# Fitting a nanobody to an Acidithiobacillus DUF4878 protein

A tyrosine in the target's C-terminal strand was the most distinctive residue of this site, offering both an aromatic face and a hydrogen-bonding hydroxyl. The target was a DUF4878 domain-containing protein from Acidithiobacillus, possibly just one domain of it, and the binder was a 117-residue nanobody. All structures and outcomes here were computed, and none was measured in an assay.

Target: MSKSFHWTAMMFMVLSMAGCASADHQSSPKAVATAYMRDVLHDKARSAIELTHGYAMATPKGQAELRHDADRREKRVAHKVAHDLSKDGGITKTTVDKVEKMGKNTAVTISITTGNGKVSKVVVFTSRHHGKWYCDYIL

Starting nanobody: QVQLQESGGGLVEAGGSLRLSCLGSGLDSDLDGVGWFRQAPGKEREFVASISWSGGITNYADSVKGRFTISRDNAKNTVYLQMSSLKPEDTAVYYCAGILIFAYEVWGQGTQVTVSS

This is the structural model for those sequences.
């Protein structure tokens, strides 16, 4: 039994018992932006695309194409992203810096700090549709 | 092999206009958002304007709303920032930035905009 498997299982059990309150990832601009960036930064392209308004509004055929597209782009880009993050010492901190209404979008600025101290900022443009928040695009 | 290159910066009198261009290469269908940031001496880099890759959604910082317009020409792989009613406070190095769907960011080298009073 590998150390990684045992450690991972133990971590999940502790977190579940310590108050696993399911947070609705689409309950606020901050929640959806944080969930989207977490998925993107952990190579979960399918989960990330499912938080977008474009995906939610697509037909089942359109959704399948968007998932296929996400898989293709992850294959092409994630290797380089993983390399660049590893070179910088991995992600040590993520912080929501600012939430700012911009007309129909609400912009959530997130700082990503790496082990070498470098800070990168991403703006997640969110919007609310029928009581749910979505990621429309990032910059 | 993804690159962005800005052009169109320069010196302009207050009240004047400039159009910045951002030419992308190797980025075609992988972009999620493209936009402009600016950095004045001694200040942090700040968001100016952005456009979704589909071209359907634009956003602007409050300080430039009504004066700047972002647009995209898909056939030329170019994003434009039309700046009007320029003020000395708009003086900065303007950076074009793009981001791929997986948060891989790409930055141009910057173009200086100087607005004289």
């Amino acid at each position: 039994m590998s150390k990684s498997f045992h450690w991972t299982a133990m971590m999940f059990m502790v977190l579940s018992m310590a108050g696993c309150a399911s947070a609705d990832h689409q309950s606020s601009p901050k929640a959806v932006a944080t969930a989207y960036m977490r998925d993107v930064l952990h190579d979960k392209a399918r989960s990330a695309i499912e938080l977008t308004h474009g995906y939610a509004m697509a037909t089942p055929k359109g959704q399948a194409e968007l998932r296929h597209d996400a898989d293709r782009r992850e294959k092409r880009v994630a290797h380089k992203v993983a390399h660049d993050l590893s070179k910088d010492g991995g992600i040590t901190k993520t912080t929501v810096d600012k939430v700012e209404k911009m007309g129909k979008n609400t912009a959530v600025t997130i700082s990503i700090t790496t082990g070498n101290g470098k800070v990168s900022k991403v703006v997640v443009f969110t919007s609310r549709h029928h009581g749910k928040w979505y990621c429309d695009y990032i910059l | 092999q993804v690159q962005l290159q800005e052009s169109g910066g320069g010196l302009v009198e207050a009240g004047g206009s400039l159009r910045l261009s951002c030419l992308g290469s190797g980025l075609d269908s992988d972009l999620d958002g493209v936009g402009w940031f600016r950095q004045a001496p001694g200040k942090e880099r700040e968001f100016v304007a952005s456009i979704s890759w589909s071209g359907g959604i634009t956003n602007y910082a409050d300080s430039v709303k009504g004066r700047f317009t972002i647009s995209r020409d898909n056939a030329k792989n170019t994003v434009y920032l039309q700046m009007s009613s320029l003020k000395p406070e708009d003086t900065a190095v303007y950076y074009c930035a793009g981001i791929l769907i997986f948060a891989y960011e790409v930055w141009g080298q910057g173009t200086q905009v100087t607005v004289s009073s």

Numbering runs sequentially along each chain and follows no antibody scheme. At the start, the binder's CDR2 surrounded that tyrosine, Tyr137, CDR1 met the backbone of target Ile138, and CDR3 reached toward the neighbouring helices. Each step made one or two substitutions in the running best, initially this design.

## Step 1: N59L

With N59L in CDR2, the modelled interface deteriorated sharply, and the binder could not be placed reliably. Asn59 had rested against target Met102, Asn105 and Phe125, hydrogen bonding to Asn105 and Tyr137. Leucine is similar in size but has no amide, so those bonds were probably what it could not replace.

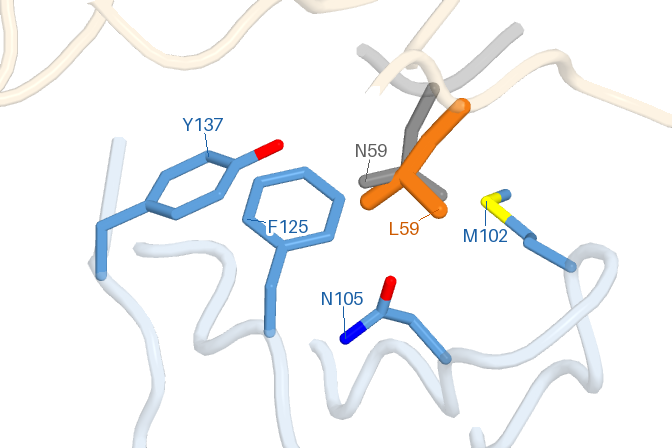
N59L beside target Met102, Asn105, Phe125 and Tyr137, with the old side chain gray, the new one orange and the target's residues blue. Throughout, dashed lines are the polar contacts of just the one model drawn; the text goes by what most predictions agree on, which may be fewer bonds.

## Step 2: S52P

S52P, also in CDR2, caused a severe deterioration that left no trustworthy model of the complex. Ser52 had lain against target Tyr137. Proline removes a backbone NH and restricts the chain's angles, which may have distorted the loop around the tyrosine.

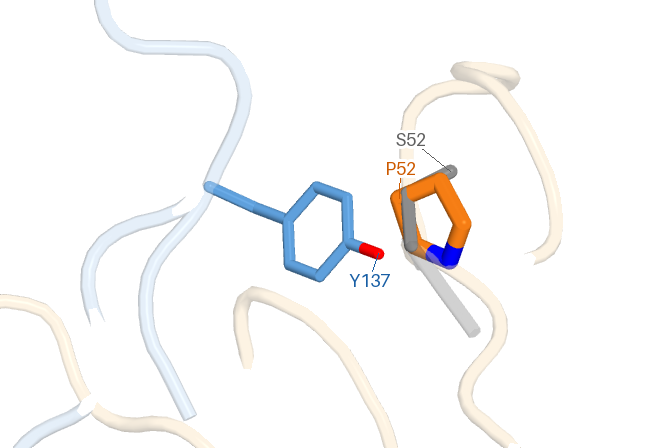
S52P next to target Tyr137.

## Step 3: G33F

After G33F in CDR1, the modelled interface deteriorated badly and the binding orientation became uncertain. Gly33 had formed a backbone-to-backbone hydrogen bond with target Ile138. Such a close approach of two main chains likely left no room for a phenyl ring.

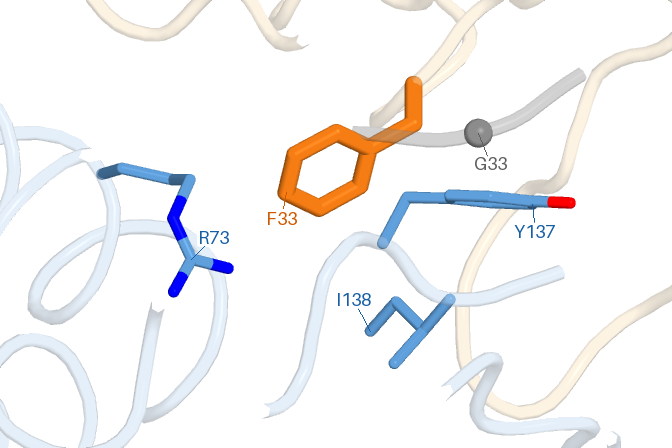
G33F with target Arg73, Tyr137 and Ile138.

## Step 4: F102D and E105L

Combining F102D and E105L in CDR3 brought a large deterioration, with no dependable placement of the binder. Phe102 had contacted target Val40, Ala45, Arg73 and Glu74, whereas Glu105 had only grazed Ser120 and Lys121. Putting a carboxylate into a partly hydrophobic spot was the likelier cause, but neither substitution was tested alone.

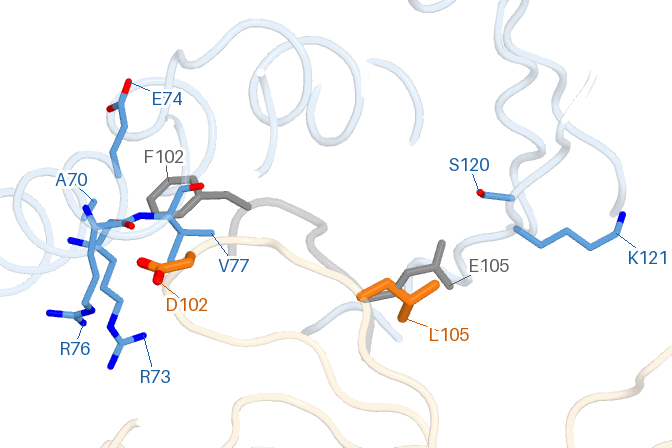
F102D and E105L laid onto the earlier design's pose, near target Arg73, Glu74, Val77, Ser120 and Lys121.

## Step 5: I99R and F102V

With I99R and F102V in CDR3, the modelled interface improved, and this pair became part of the running best. Arg99 kept isoleucine's contacts with target Val122, Ile138 and Leu139 and added a hydrogen bond to the Lys121 backbone. Arginine can do both because its polar tip sits on a long aliphatic stem.

Val102 met target Met37 and Val40, a more uniformly hydrophobic setting than Phe102 had occupied. Elsewhere, binder Ser29 lost its backbone hydrogen bond to Arg73, Phe47 lost contact with Leu139, and Asn59 with Met102. The gain could not be assigned to either substitution individually.

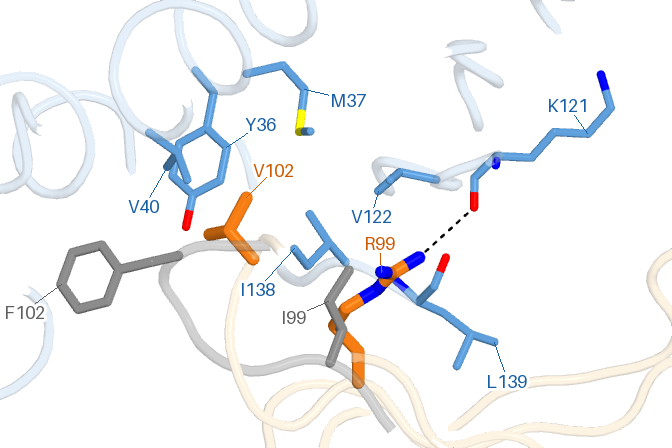
I99R and F102V among target Met37, Val40, Lys121, Val122, Ile138 and Leu139.

## Step 6: R99L and A103P

R99L with A103P left the modelled interface about the same, and neither was kept. Leu99 preserved the hydrophobic contacts but gave up the bond to target Lys121. Ala103 had only brushed Val81, while Pro103 settled against Leu85 and Ile112 and made a backbone hydrogen bond to Ser120. Binder Phe47, Ile101 and Tyr104 also gained contacts, so gains and losses may have cancelled.

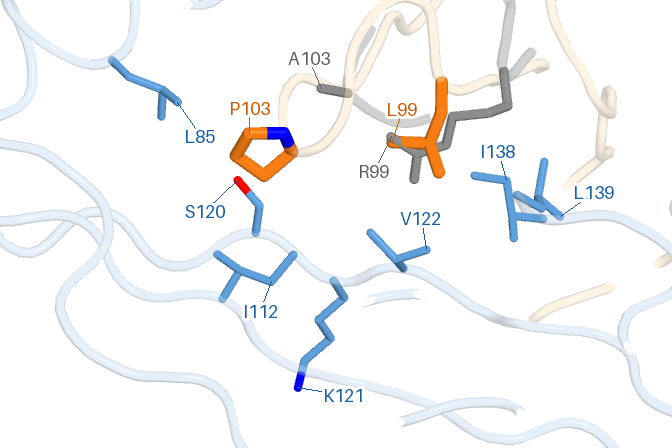
R99L and A103P with target Leu85, Ile112, Ser120, Lys121, Val122, Ile138 and Leu139.

## Step 7: A103R

A103R made no appreciable difference to the modelled interface and was dropped. Reaching farther than alanine, arginine contacted target Leu85 and formed a salt bridge with Asp88. It also came close to Lys118, whose positive charge may have offset that benefit.

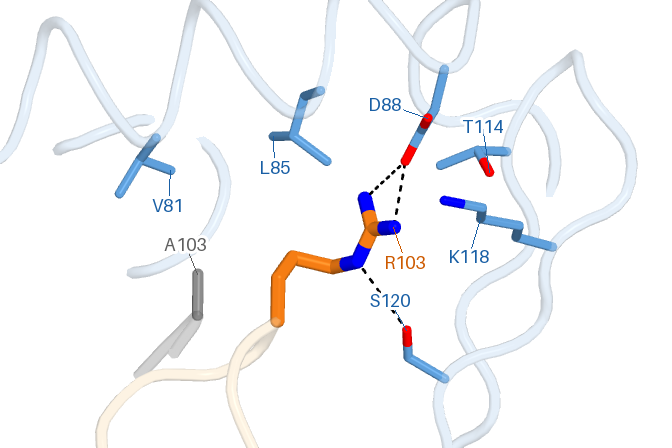
A103R near target Leu85, Asp88 and Lys118.

## Step 8: R99F

The modelled interface deteriorated with R99F. Phenylalanine retained target Val122, Ile138 and Leu139 and reached Met37, but could not hydrogen bond to Lys121. Binder Val102 traded Met37 for Val77 and Val81, and Ile101 lost Val77. The ring seemed to displace its CDR3 neighbours without making up for the missing bond.

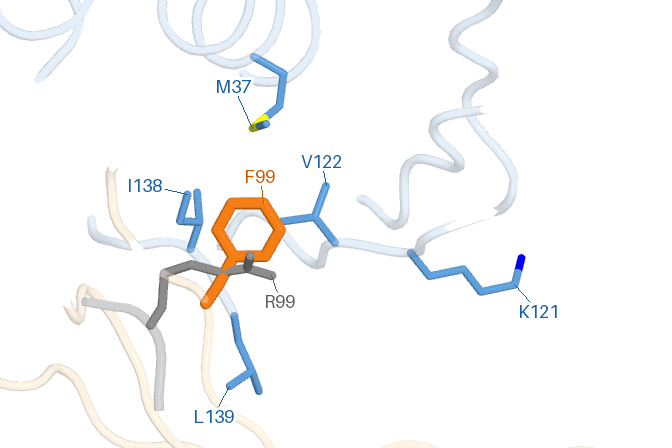
R99F among target Met37, Lys121, Val122, Ile138 and Leu139.

## Step 9: D30G and S50Y

D30G in CDR1 with S50Y in CDR2 made the modelled interface deteriorate steeply. Gly30 had a backbone hydrogen bond to target Arg73 but lacked aspartate's salt bridge with Arg76. Tyr50 still touched Tyr137, without serine's hydrogen bond to it or its contact with Phe125.

The binder shifted, and its Asp32 and Gly33 both lost their bonds to the Ile138 backbone. A bulky residue at 50 could have pushed it away from the strand, although D30G may have contributed too.

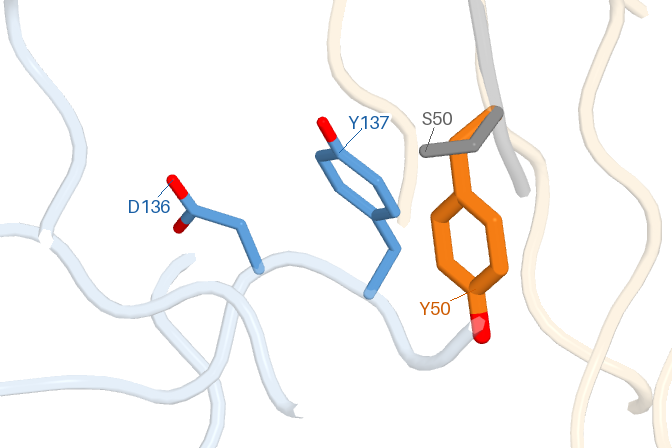
S50Y near target Asp136 and Tyr137, with the old binder laid onto the new pose.

## Step 10: S52N

Under S52N the modelled interface held steady, so the running best kept serine. Asparagine lay against target Tyr137 just as serine had, and binder Asp30 gained a backbone hydrogen bond to Arg73. This fitted the idea that proline's earlier problem was backbone geometry more than size.

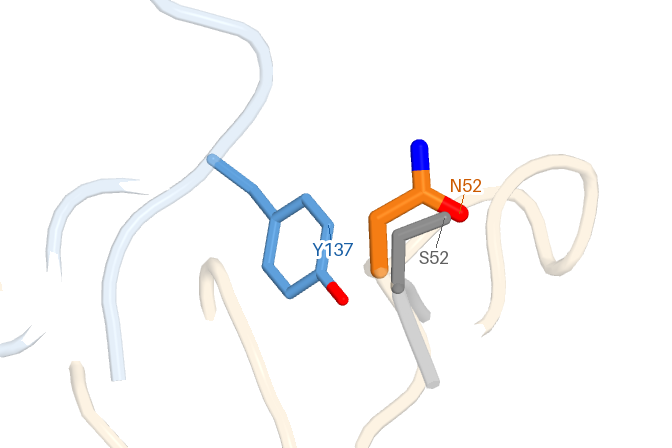
S52N beside target Tyr137.

## Step 11: D32P

D32P in CDR1 led the modelled interface to deteriorate. Asp32 had sat against target Tyr137 and Ile138 and hydrogen bonded to the Ile138 backbone, whereas proline only skimmed both residues. Binder Asp28 gained a salt bridge with Arg76, which apparently did not compensate for the looser hold on the strand.

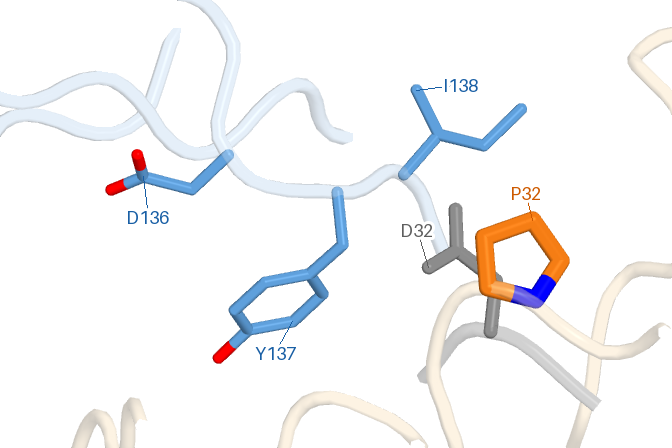
D32P alongside target Asp136, Tyr137 and Ile138.

## Step 12: S52N and R99L

When S52N and R99L were paired, the modelled interface deteriorated. Asn52 stayed against target Tyr137 and Leu99 kept its hydrophobic partners, but the Lys121 bond disappeared. The binder shifted, and its Tyr104 picked up target Asp84. Since S52N alone had been neutral, R99L was the likelier cause, this time without Pro103 to offset it.

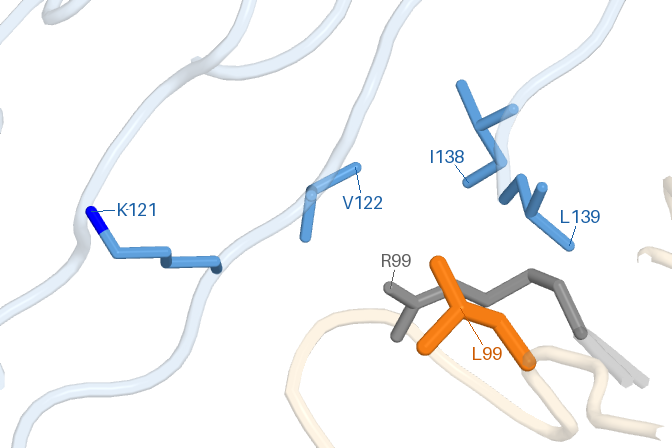
R99L with target Lys121, Val122, Ile138 and Leu139.

## Step 13: I101S

I101S in CDR3 improved the modelled interface and joined the running best. Ile101 had pressed against target Val77 and Val81, while serine made only glancing contact with those residues and Ile138. Binder Asp30 gained a backbone hydrogen bond to Arg73, but that had also appeared in step 10 without benefit. The contacts did not explain the gain, though a smaller side chain may have eased the loop's fit.

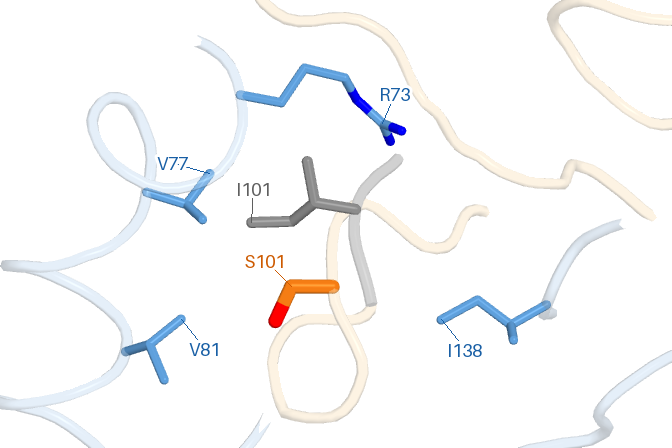
I101S near target Arg73, Val77, Val81 and Ile138.

## Step 14: D28S

The modelled interface was essentially unchanged by D28S in CDR1, which was not retained. Asp28 had been only marginally in touch with target Arg76, and serine had no consistent partner. The charge at this peripheral position appeared to contribute little.

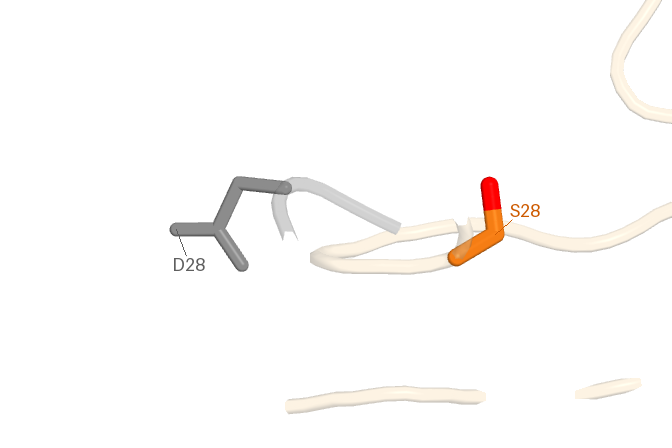
D28S with the old binder laid onto the new pose and no target residue close enough to draw.

## Step 15: S29E

S29E in CDR1 neither improved nor harmed the modelled interface and was set aside. Serine had grazed target Arg76, and glutamate grazed Arg73 without forming a salt bridge. Binder Asp30 gained contact with Arg76, while Asn59 lost some with Asn105. Simply placing an acid near these arginines seemed insufficient.

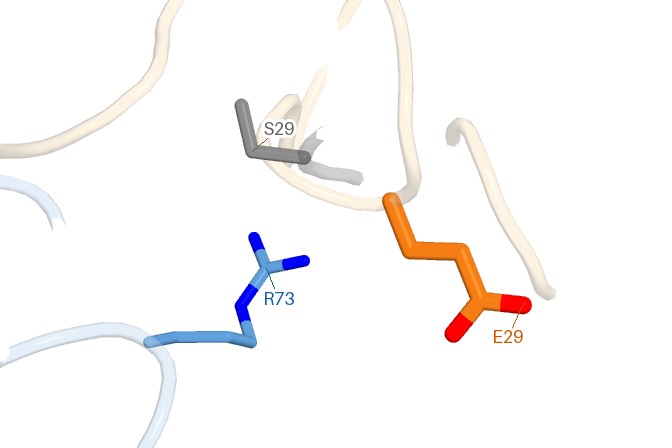
S29E near target Arg73.

## Step 16: L31V

With L31V in CDR1, the modelled interface stayed level, and leucine remained in the running best. Both side chains made only faint contact with target Arg73, so shortening this one probably cost little. Binder Asn59 again lost some contact with Asn105.

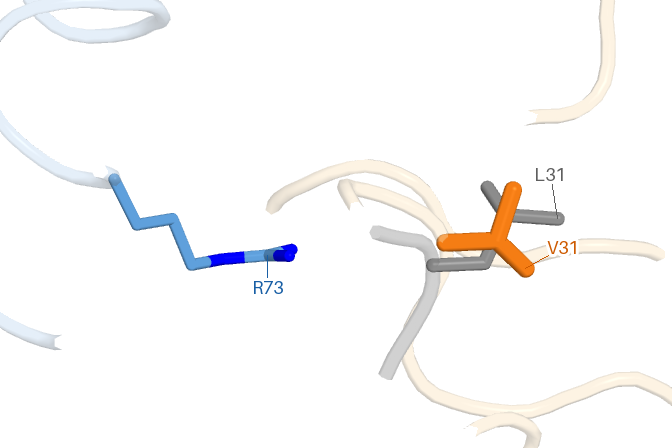
L31V beside target Arg73.

## Step 17: I51M

I51M in CDR2 improved the modelled interface and was carried forward. Isoleucine and methionine were both only marginally in contact with target Tyr137, so direct contacts offered no explanation. This position usually faces a nanobody's core, and methionine may have adjusted how the neighbouring Ser50 and Ser52 were presented.

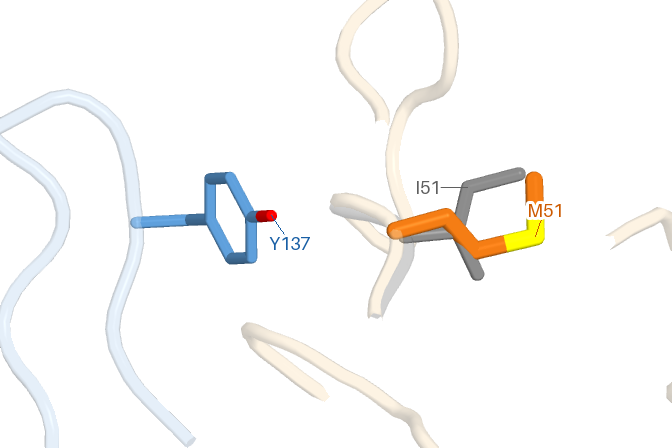
I51M near target Tyr137.

## The resulting design

The best design overall carried I51M, I99R, I101S and F102V. Its modelled interface was greatly improved over the start and was predicted with confidence.

Final nanobody: QVQLQESGGGLVEAGGSLRLSCLGSGLDSDLDGVGWFRQAPGKEREFVASMSWSGGITNYADSVKGRFTISRDNAKNTVYLQMSSLKPEDTAVYYCAGRLSVAYEVWGQGTQVTVSS

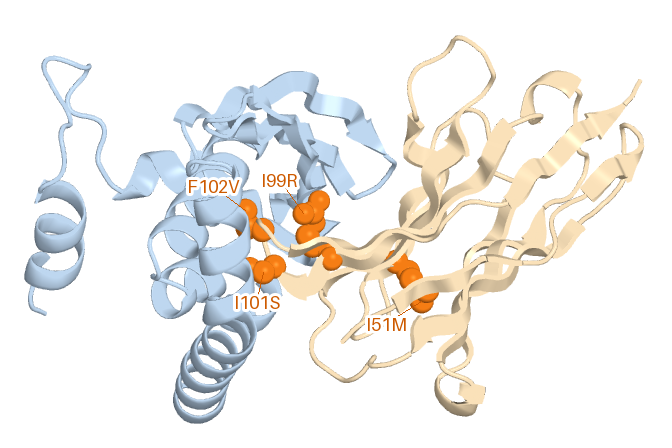
The whole final complex, with the target pale blue, the binder pale orange and the side chains that differ from the start as orange spheres.

## What the predictions favored for this target

The predictions favored a close, hydrogen-bonded fit along the target's C-terminal strand. Around Tyr137, that meant serine at binder position 50, serine or asparagine at 52, and asparagine at 59, with Ile57 alongside and methionine preferred at 51. Binder Asp32 and Gly33 held the Ile138 backbone, while framework Phe37 covered target Leu139 and Phe47 covered Met102 and Phe125.

In CDR3, they favored a side chain at 99 that combined a greasy stem with a polar tip. In the final model, Arg99 lay against target Val122, Ile138 and Leu139 and bonded to the backbones of Lys121 and Leu139. A small serine suited 101, and the valine introduced with Arg99 fitted at 102 against Met37, Val40 and Leu41. Binder Ala103 and Tyr104 completed the helix contacts, at Leu85 and at Val77, Lys80 and Val81 respectively. Positions 28, 29, 31 and 103 tolerated the changes tried without predicted benefit.

The models argued against proline at 32 or 52, a large ring at 33, leucine at 59 and phenylalanine at 99. Tyrosine at 50 and aspartate at 102 also looked worth avoiding, although each was tested only alongside another substitution.